User: The target is a putative pre-16S rRNA nuclease from unclassified Candidatus Margulisiibacteriota.

Target sequence: MNRLLGIDYGEKRIGVALSDPLQIIASPFKVVANDNKAISEIKEIIKEYDVSEIVVGRPINLKGAETASTIKAREFKEKLEQEISLPIAFWDERLSTKSANNALLEGNVSRGKRKQLVDKIAAVFILQSYMDCRKRK

Starting minibinder: MSREERVRRAEANMRFLAQLFVAALVKDKQERREKFKRIFAESKDADPEMKRRYERALEEDEEGFVRRMARLA

Backbone model:
């Protein structure tokens, strides 16, 4: 069995999640800086962890409409497709980080760390949502 | 499911996942186990199938589960 890789794309940072090899649950993995090395770092993760499919979040607002962030995420997905031959899904999600931030505050996570942790949690949410939907079908 | 219901479910799922990952950072094993139990018991608005998958993974290999979730930090 091969792992799935989830991506929460941001202009500064890219959150990365991985599934287990049996694709049962997603877990937080890494934050990658969004610079000219980002895709090569993702390719290394793909090789090291035997990733078979990538899921990129399609960030839409709470009303279900595309935003400027959606355009950026789509452009990143297209760049990935040029360098990576694996299937890459674009998965709709109405992501609000309020709940994640509240949970981090309740867990006494320092203010300086919360942004990167939120990025990882968002990546897990995207990947887990994709996996849950696929299994029900 | 209405748009508002999908948003509420997504928020509950996010809270559940974030709470689990934060609890996995707790070093004291007894305290960590108590937090996991509370999170599963209190998360009734989260998707029950998702919750069952995480709960089963925890039950099958607690140390491996904690190691994976603690990559949050």
């Amino acid at each position: 069995m091969n792992r799935l890789l989830g991506i929460d794309y941001g202009e500064k940072r890219i959150g990365v999640a991985l599934s287990d090899p049996l694709q049962i649950i997603a877990s937080p993995f890494k934050v990658v800086a969004n610079d000219n090395k980002a895709i090569s770092e993702i390719k290394e993760i793909i090789k090291e962890y035997d990733v078979s499919e990538i899921v990129v979040g399609r960030p839409i607002n709470l009303k279900g409409a595309e935003t400027a962030s959606t355009i950026k995420a789509r452009e990143f997905k297209e760049k990935l497709e040029q360098e990576i031959s694996l299937p890459i899904a674009f998965w709709d999600e109405r992501l609000s980080t309020k709940s994640a931030n509240n949970a981090l505050l309740e867990g006494n996570v320092s203010r300086g760390k919360r942004k990167q942790l939120v990025d990882k949690i968002a990546a897990v949410f995207i990947l887990q949502s994709y996996m849950d939907c696929r299994k029900r079908k | 499911m209405s748009r508002e219901e999908r948003v509420r479910r997504a928020e509950a799922n996010m809270r559940f996942l974030a709470q689990l990952f934060v609890a996995a950072l707790v070093k004291d094993k007894q305290e960590r186990r108590e937090k996991f139990k509370r999170i599963f018991a209190e998360s009734k608005d989260a998707d029950p199938e998702m919750k069952r998958r995480y709960e089963r993974a925890l039950e099958e290999d607690e140390e491996g589960f904690v190691r994976r979730m603690a990559r949050l930090a």

Expert: All structures and effects on binding here are computed, not measured, and reflect how a structure prediction model judges the interface.

User: The first mutant swaps R to G at position 71 and L to M at position 72. Both hydrogen-bond through their backbones to target K120; R71 also touches target F29, and L72 meets target P28, L117 and I121.

Expert: It is predicted to bind far more weakly. G71 only grazes the target and M72 has no lasting contact, so the binder's fourth helix probably loses an anchor. Both swaps are dropped.

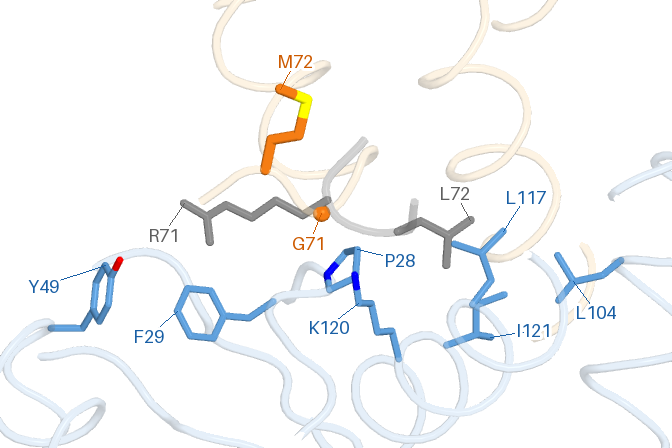
Swaps at 71 and 72 near target P28, F29 and K120, with old side chains gray, new ones orange and target residues blue. These views use one predicted model apiece and draw its polar contacts as dashes; the text goes by what most predictions agree on, which may be fewer bonds.

User: What about R to Q at position 3 with L to G at position 17? R3 touches target K63 near the like-charged R94, and L17 rests on target F125.

Expert: The modelled interface deteriorates sharply, and the binder cannot be placed reliably. Glycine removes a hydrophobic side chain and may loosen the first helix, though the swaps are not separated. The starting design stays.

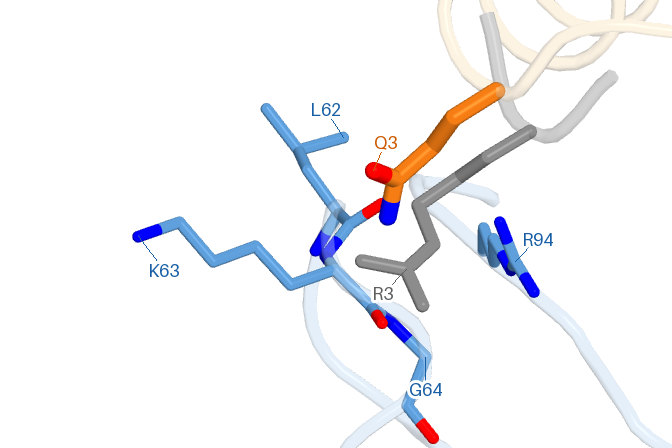
R to Q at position 3, near target K63 and R94.

User: And F to Y at position 21, which lies against target P28 and V124?

Expert: This is expected to reduce affinity greatly, so it is discarded. Y21 keeps those contacts and hydrogen-bonds to the backbone of target A26, but binder M14 and A18 lose contact with target L95 and A100, respectively. Accommodating the hydroxyl may disturb the helix's fit.

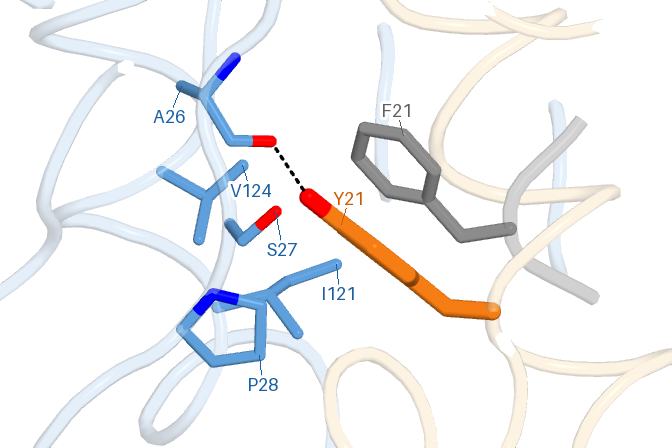
F to Y at position 21, beside target A26, P28 and V124.

User: Next is N to T at position 13, which touches target F125.

Expert: The modelled interface improves, making this the running best. T13 still meets F125, while binder M14 trades target S99 for I121 and A122. Threonine's methyl group may suit the aromatic ring better than an amide does.

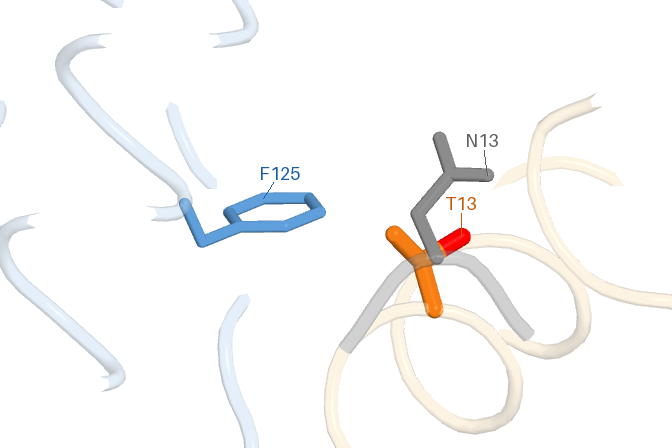
N to T at position 13, beside target F125.

User: With T13 in place, what does F to Y at position 21 do? F21 now touches target P28, I121 and V124.

Expert: The mutant is predicted to bind more weakly and is set aside. Y21 makes no persistent contact, again suggesting that a hydroxyl fits this nonpolar patch poorly.

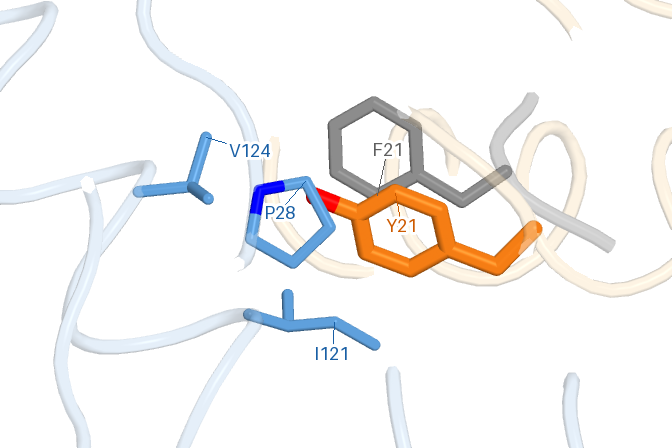
F to Y at position 21, near target P28, I121 and V124.

User: How about R to K at position 53 and Y to D at position 54? R53 forms a salt bridge with target D132. Y54 contacts target I25 and hydrogen-bonds to Q128 and the A26 backbone.

Expert: Affinity is expected to fall steeply, and neither swap is kept. The binder's placement becomes uncertain. Aspartate lacks tyrosine's ring and reach, and lysine may pair less well with D132; either could matter.

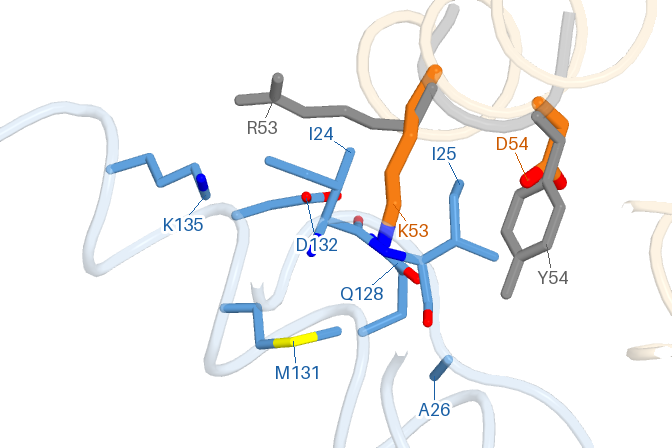
Swaps at 53 and 54, laid onto the earlier pose near target I25, Q128 and D132.

User: Now take A to N at position 10 and L to F at position 17. A10 only brushes target R94 and F125, while L17 contacts target V124 and F125.

Expert: This pair is predicted to bind more tightly and becomes the running best. N10 hydrogen-bonds to the R94 backbone and rests against F125, F17 keeps leucine's partners, and binder E11 gains a hydrogen bond to target S99. Fuller coverage of F125 may help, but neither swap can be credited alone.

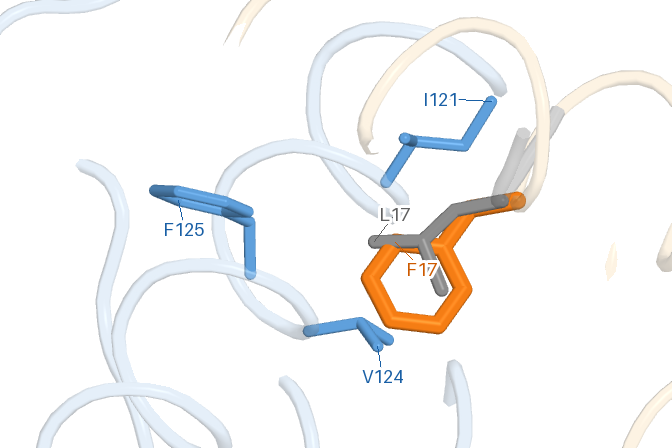
L to F at position 17, near target V124 and F125.

User: What of R to F at position 68 with A to Q at position 73? R68 skims target I25, S27 and P28, and A73 skims target L117.

Expert: The modelled interface is about as good as before, so the running best stands. F68 spreads over target S19, D20 and I25 to S27, while Q73 stays peripheral. Binder L72 loses target L117 and its hydrogen bond to K120, perhaps offsetting the gain.

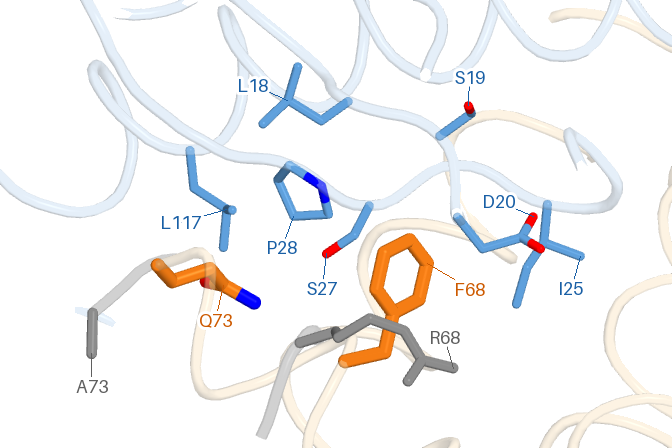
Swaps at 68 and 73, near target I25, S27 and L117.

User: Then V to R at position 7 and K to P at position 44? V7 touches target L62; K44, in a loop, has no regular partner.

Expert: Predicted affinity hardly moves, and neither is adopted. R7 still meets L62, presumably through its hydrocarbon stem, and P44 stays clear. Binder N10 loses its hydrogen bond to target R94, so that bond may be dispensable.

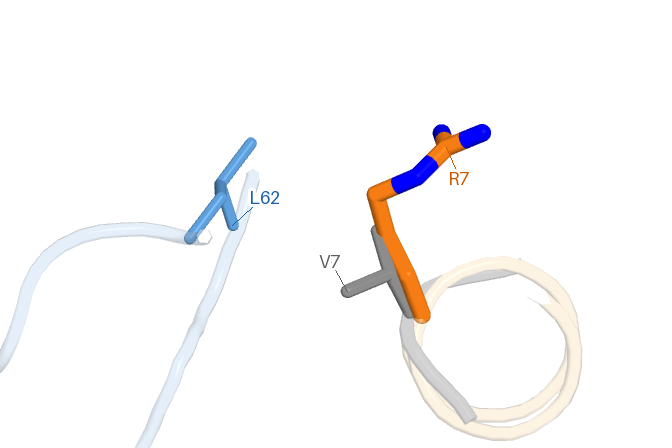
V to R at position 7, beside target L62.

User: Consider E to D at position 11 and R to E at position 68. E11 hydrogen-bonds to target S96 and S99, and R68 lies loosely by target I25, S27 and P28.

Expert: No real change in affinity is expected, and the running best remains. D11 still bonds to both serines, so the shorter acid seems sufficient. E68 just grazes S27, which may be why reversing the charge is tolerated.

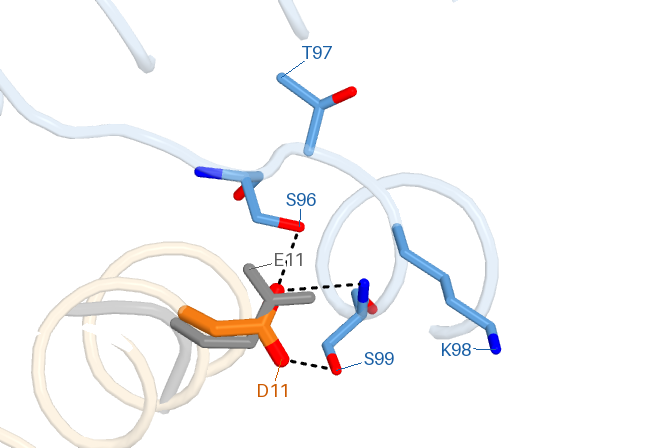
E to D at position 11, near target S96 and S99.

User: What about F to V at position 17 with F to Y at position 21? F17 covers target V124 and F125, and F21 meets target P28, I121 and V124.

Expert: The modelled interface deteriorates badly, and both are rejected. V17 touches only I121, Y21 shifts to target L117, and binder Y54 loses target Q128. Tyrosine is already unfavorable alone in the predictions, and valine may be too short to reach F125.

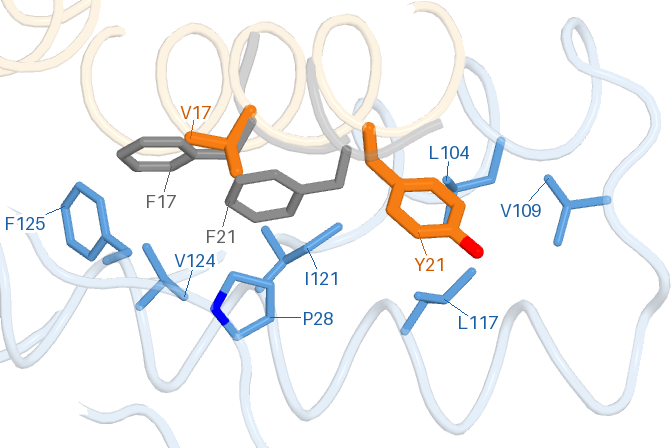
Swaps at 17 and 21, near target L117, I121, V124 and F125.

User: And R to Y at position 53? R53 touches target I25 and pairs with D132, near the like-charged K135.

Expert: Binding is predicted to be much weaker, with no dependable placement, so R53 stays. This single swap implicates the position directly, plausibly because tyrosine cannot form the salt bridge.

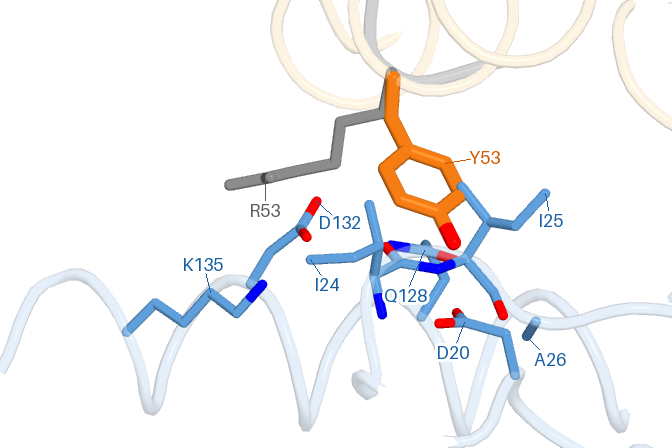
R to Y at position 53, laid onto the earlier pose near target I25, D132 and K135.

User: Next come R to W at position 6 and N to K at position 10. R6 sits near the like-charged target R94, while N10 bonds to that residue's backbone and touches target F125.

Expert: These are expected to reduce affinity and are not retained. W6 leans on R94, and K10 keeps F125 but lacks the hydrogen bond. Since that bond can vanish at little predicted cost, lysine's charge near R94 or tryptophan's bulk may matter more.

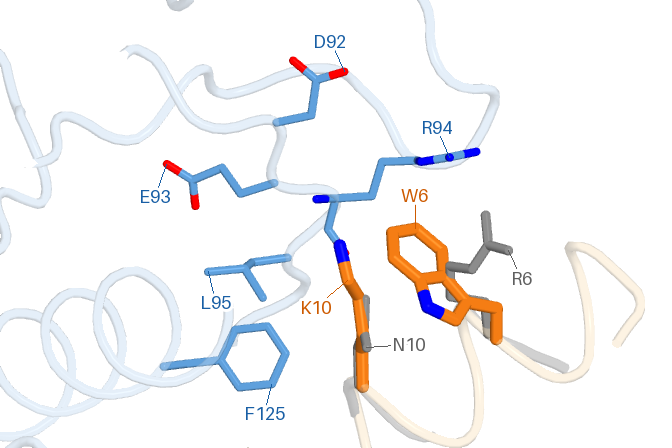
Swaps at 6 and 10, near target R94 and F125.

User: What does A to Q at position 73 do alone? A73 makes only glancing contact with target L117.

Expert: The modelled interface is essentially unchanged, and alanine stays. Q73 merely brushes target K120, so this terminal position probably contributes little.

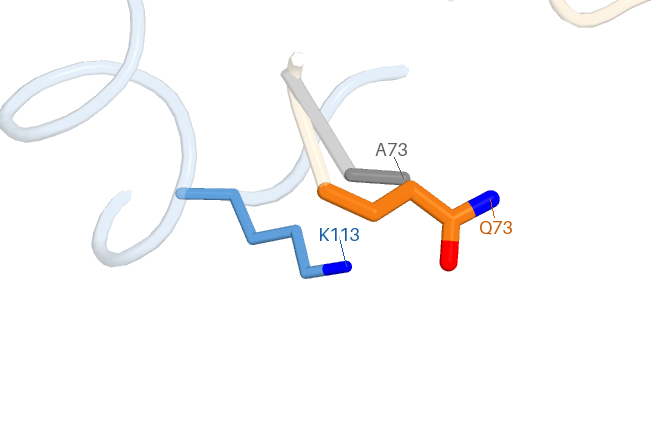
A to Q at position 73, with target K113.

User: How about F to L at position 17 and M to F at position 69? F17 contacts target V124 and F125, and M69 contacts target S27.

Expert: It is predicted to bind about equally well, leaving the running best in place. L17 keeps both partners and adds target I121, while F69 holds S27 and adds target P28. Leucine seems large enough here.

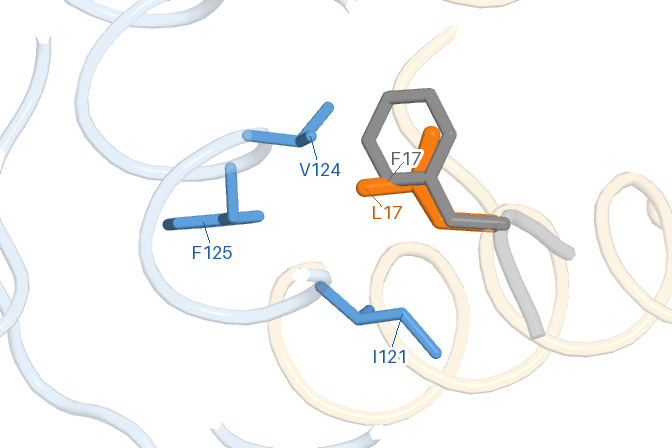
F to L at position 17, near target I121, V124 and F125.

User: And R to E at position 15 with F to L at position 17? R15 touches target S99 and A103, and F17 lies on target V124 and F125.

Expert: Expected affinity stays level, so neither carries forward. E15 keeps only S99, and L17 again spans target I121, V124 and F125. Leucine's repeated tolerance hints that N10 drives the earlier predicted gain, though no mutant isolates it.

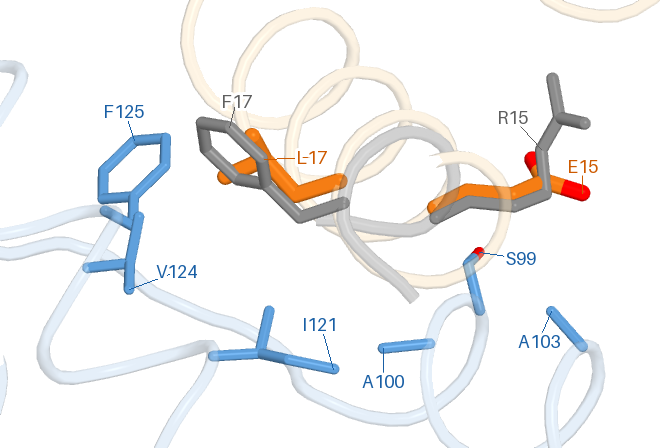
Swaps at 15 and 17, near target S99, A103 and F125.

User: Which design is best overall, and what does this target want?

Expert: The best carries A to N at position 10, N to T at position 13 and L to F at position 17. It is predicted to bind far more tightly than the starting design, with a confidently modelled interface.

Final sequence: MSREERVRRNEATMRFFAQLFVAALVKDKQERREKFKRIFAESKDADPEMKRRYERALEEDEEGFVRRMARLA

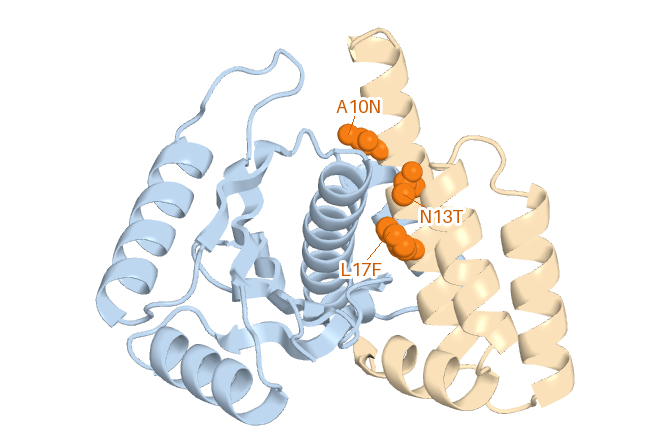
The final complex, target pale blue and binder pale orange, with changed side chains as orange spheres.

The predictions favor a first helix that covers the target's hydrophobic I121, V124 and F125, using binder M14, phenylalanine or leucine at 17, and phenylalanine at 21. Around target F125 they favor threonine at 13 and, less certainly, asparagine at 10. Either acid at 11 suits target S96 and S99.

On the third helix, they favor binder R53 facing target D132, with Y54 bridging target A26 and Q128. On the fourth, they favor keeping binder R71 and L72 against target P28, F29 and K120. Binder positions 7, 15, 44, 68, 69 and 73 tolerate the swaps tried.

The clearest things to avoid are tyrosine at 21 or 53. Glycine or valine at 17, tryptophan at 6 with lysine at 10, and the swaps at 54, 71 and 72 also look unfavorable, though that evidence comes only from paired changes.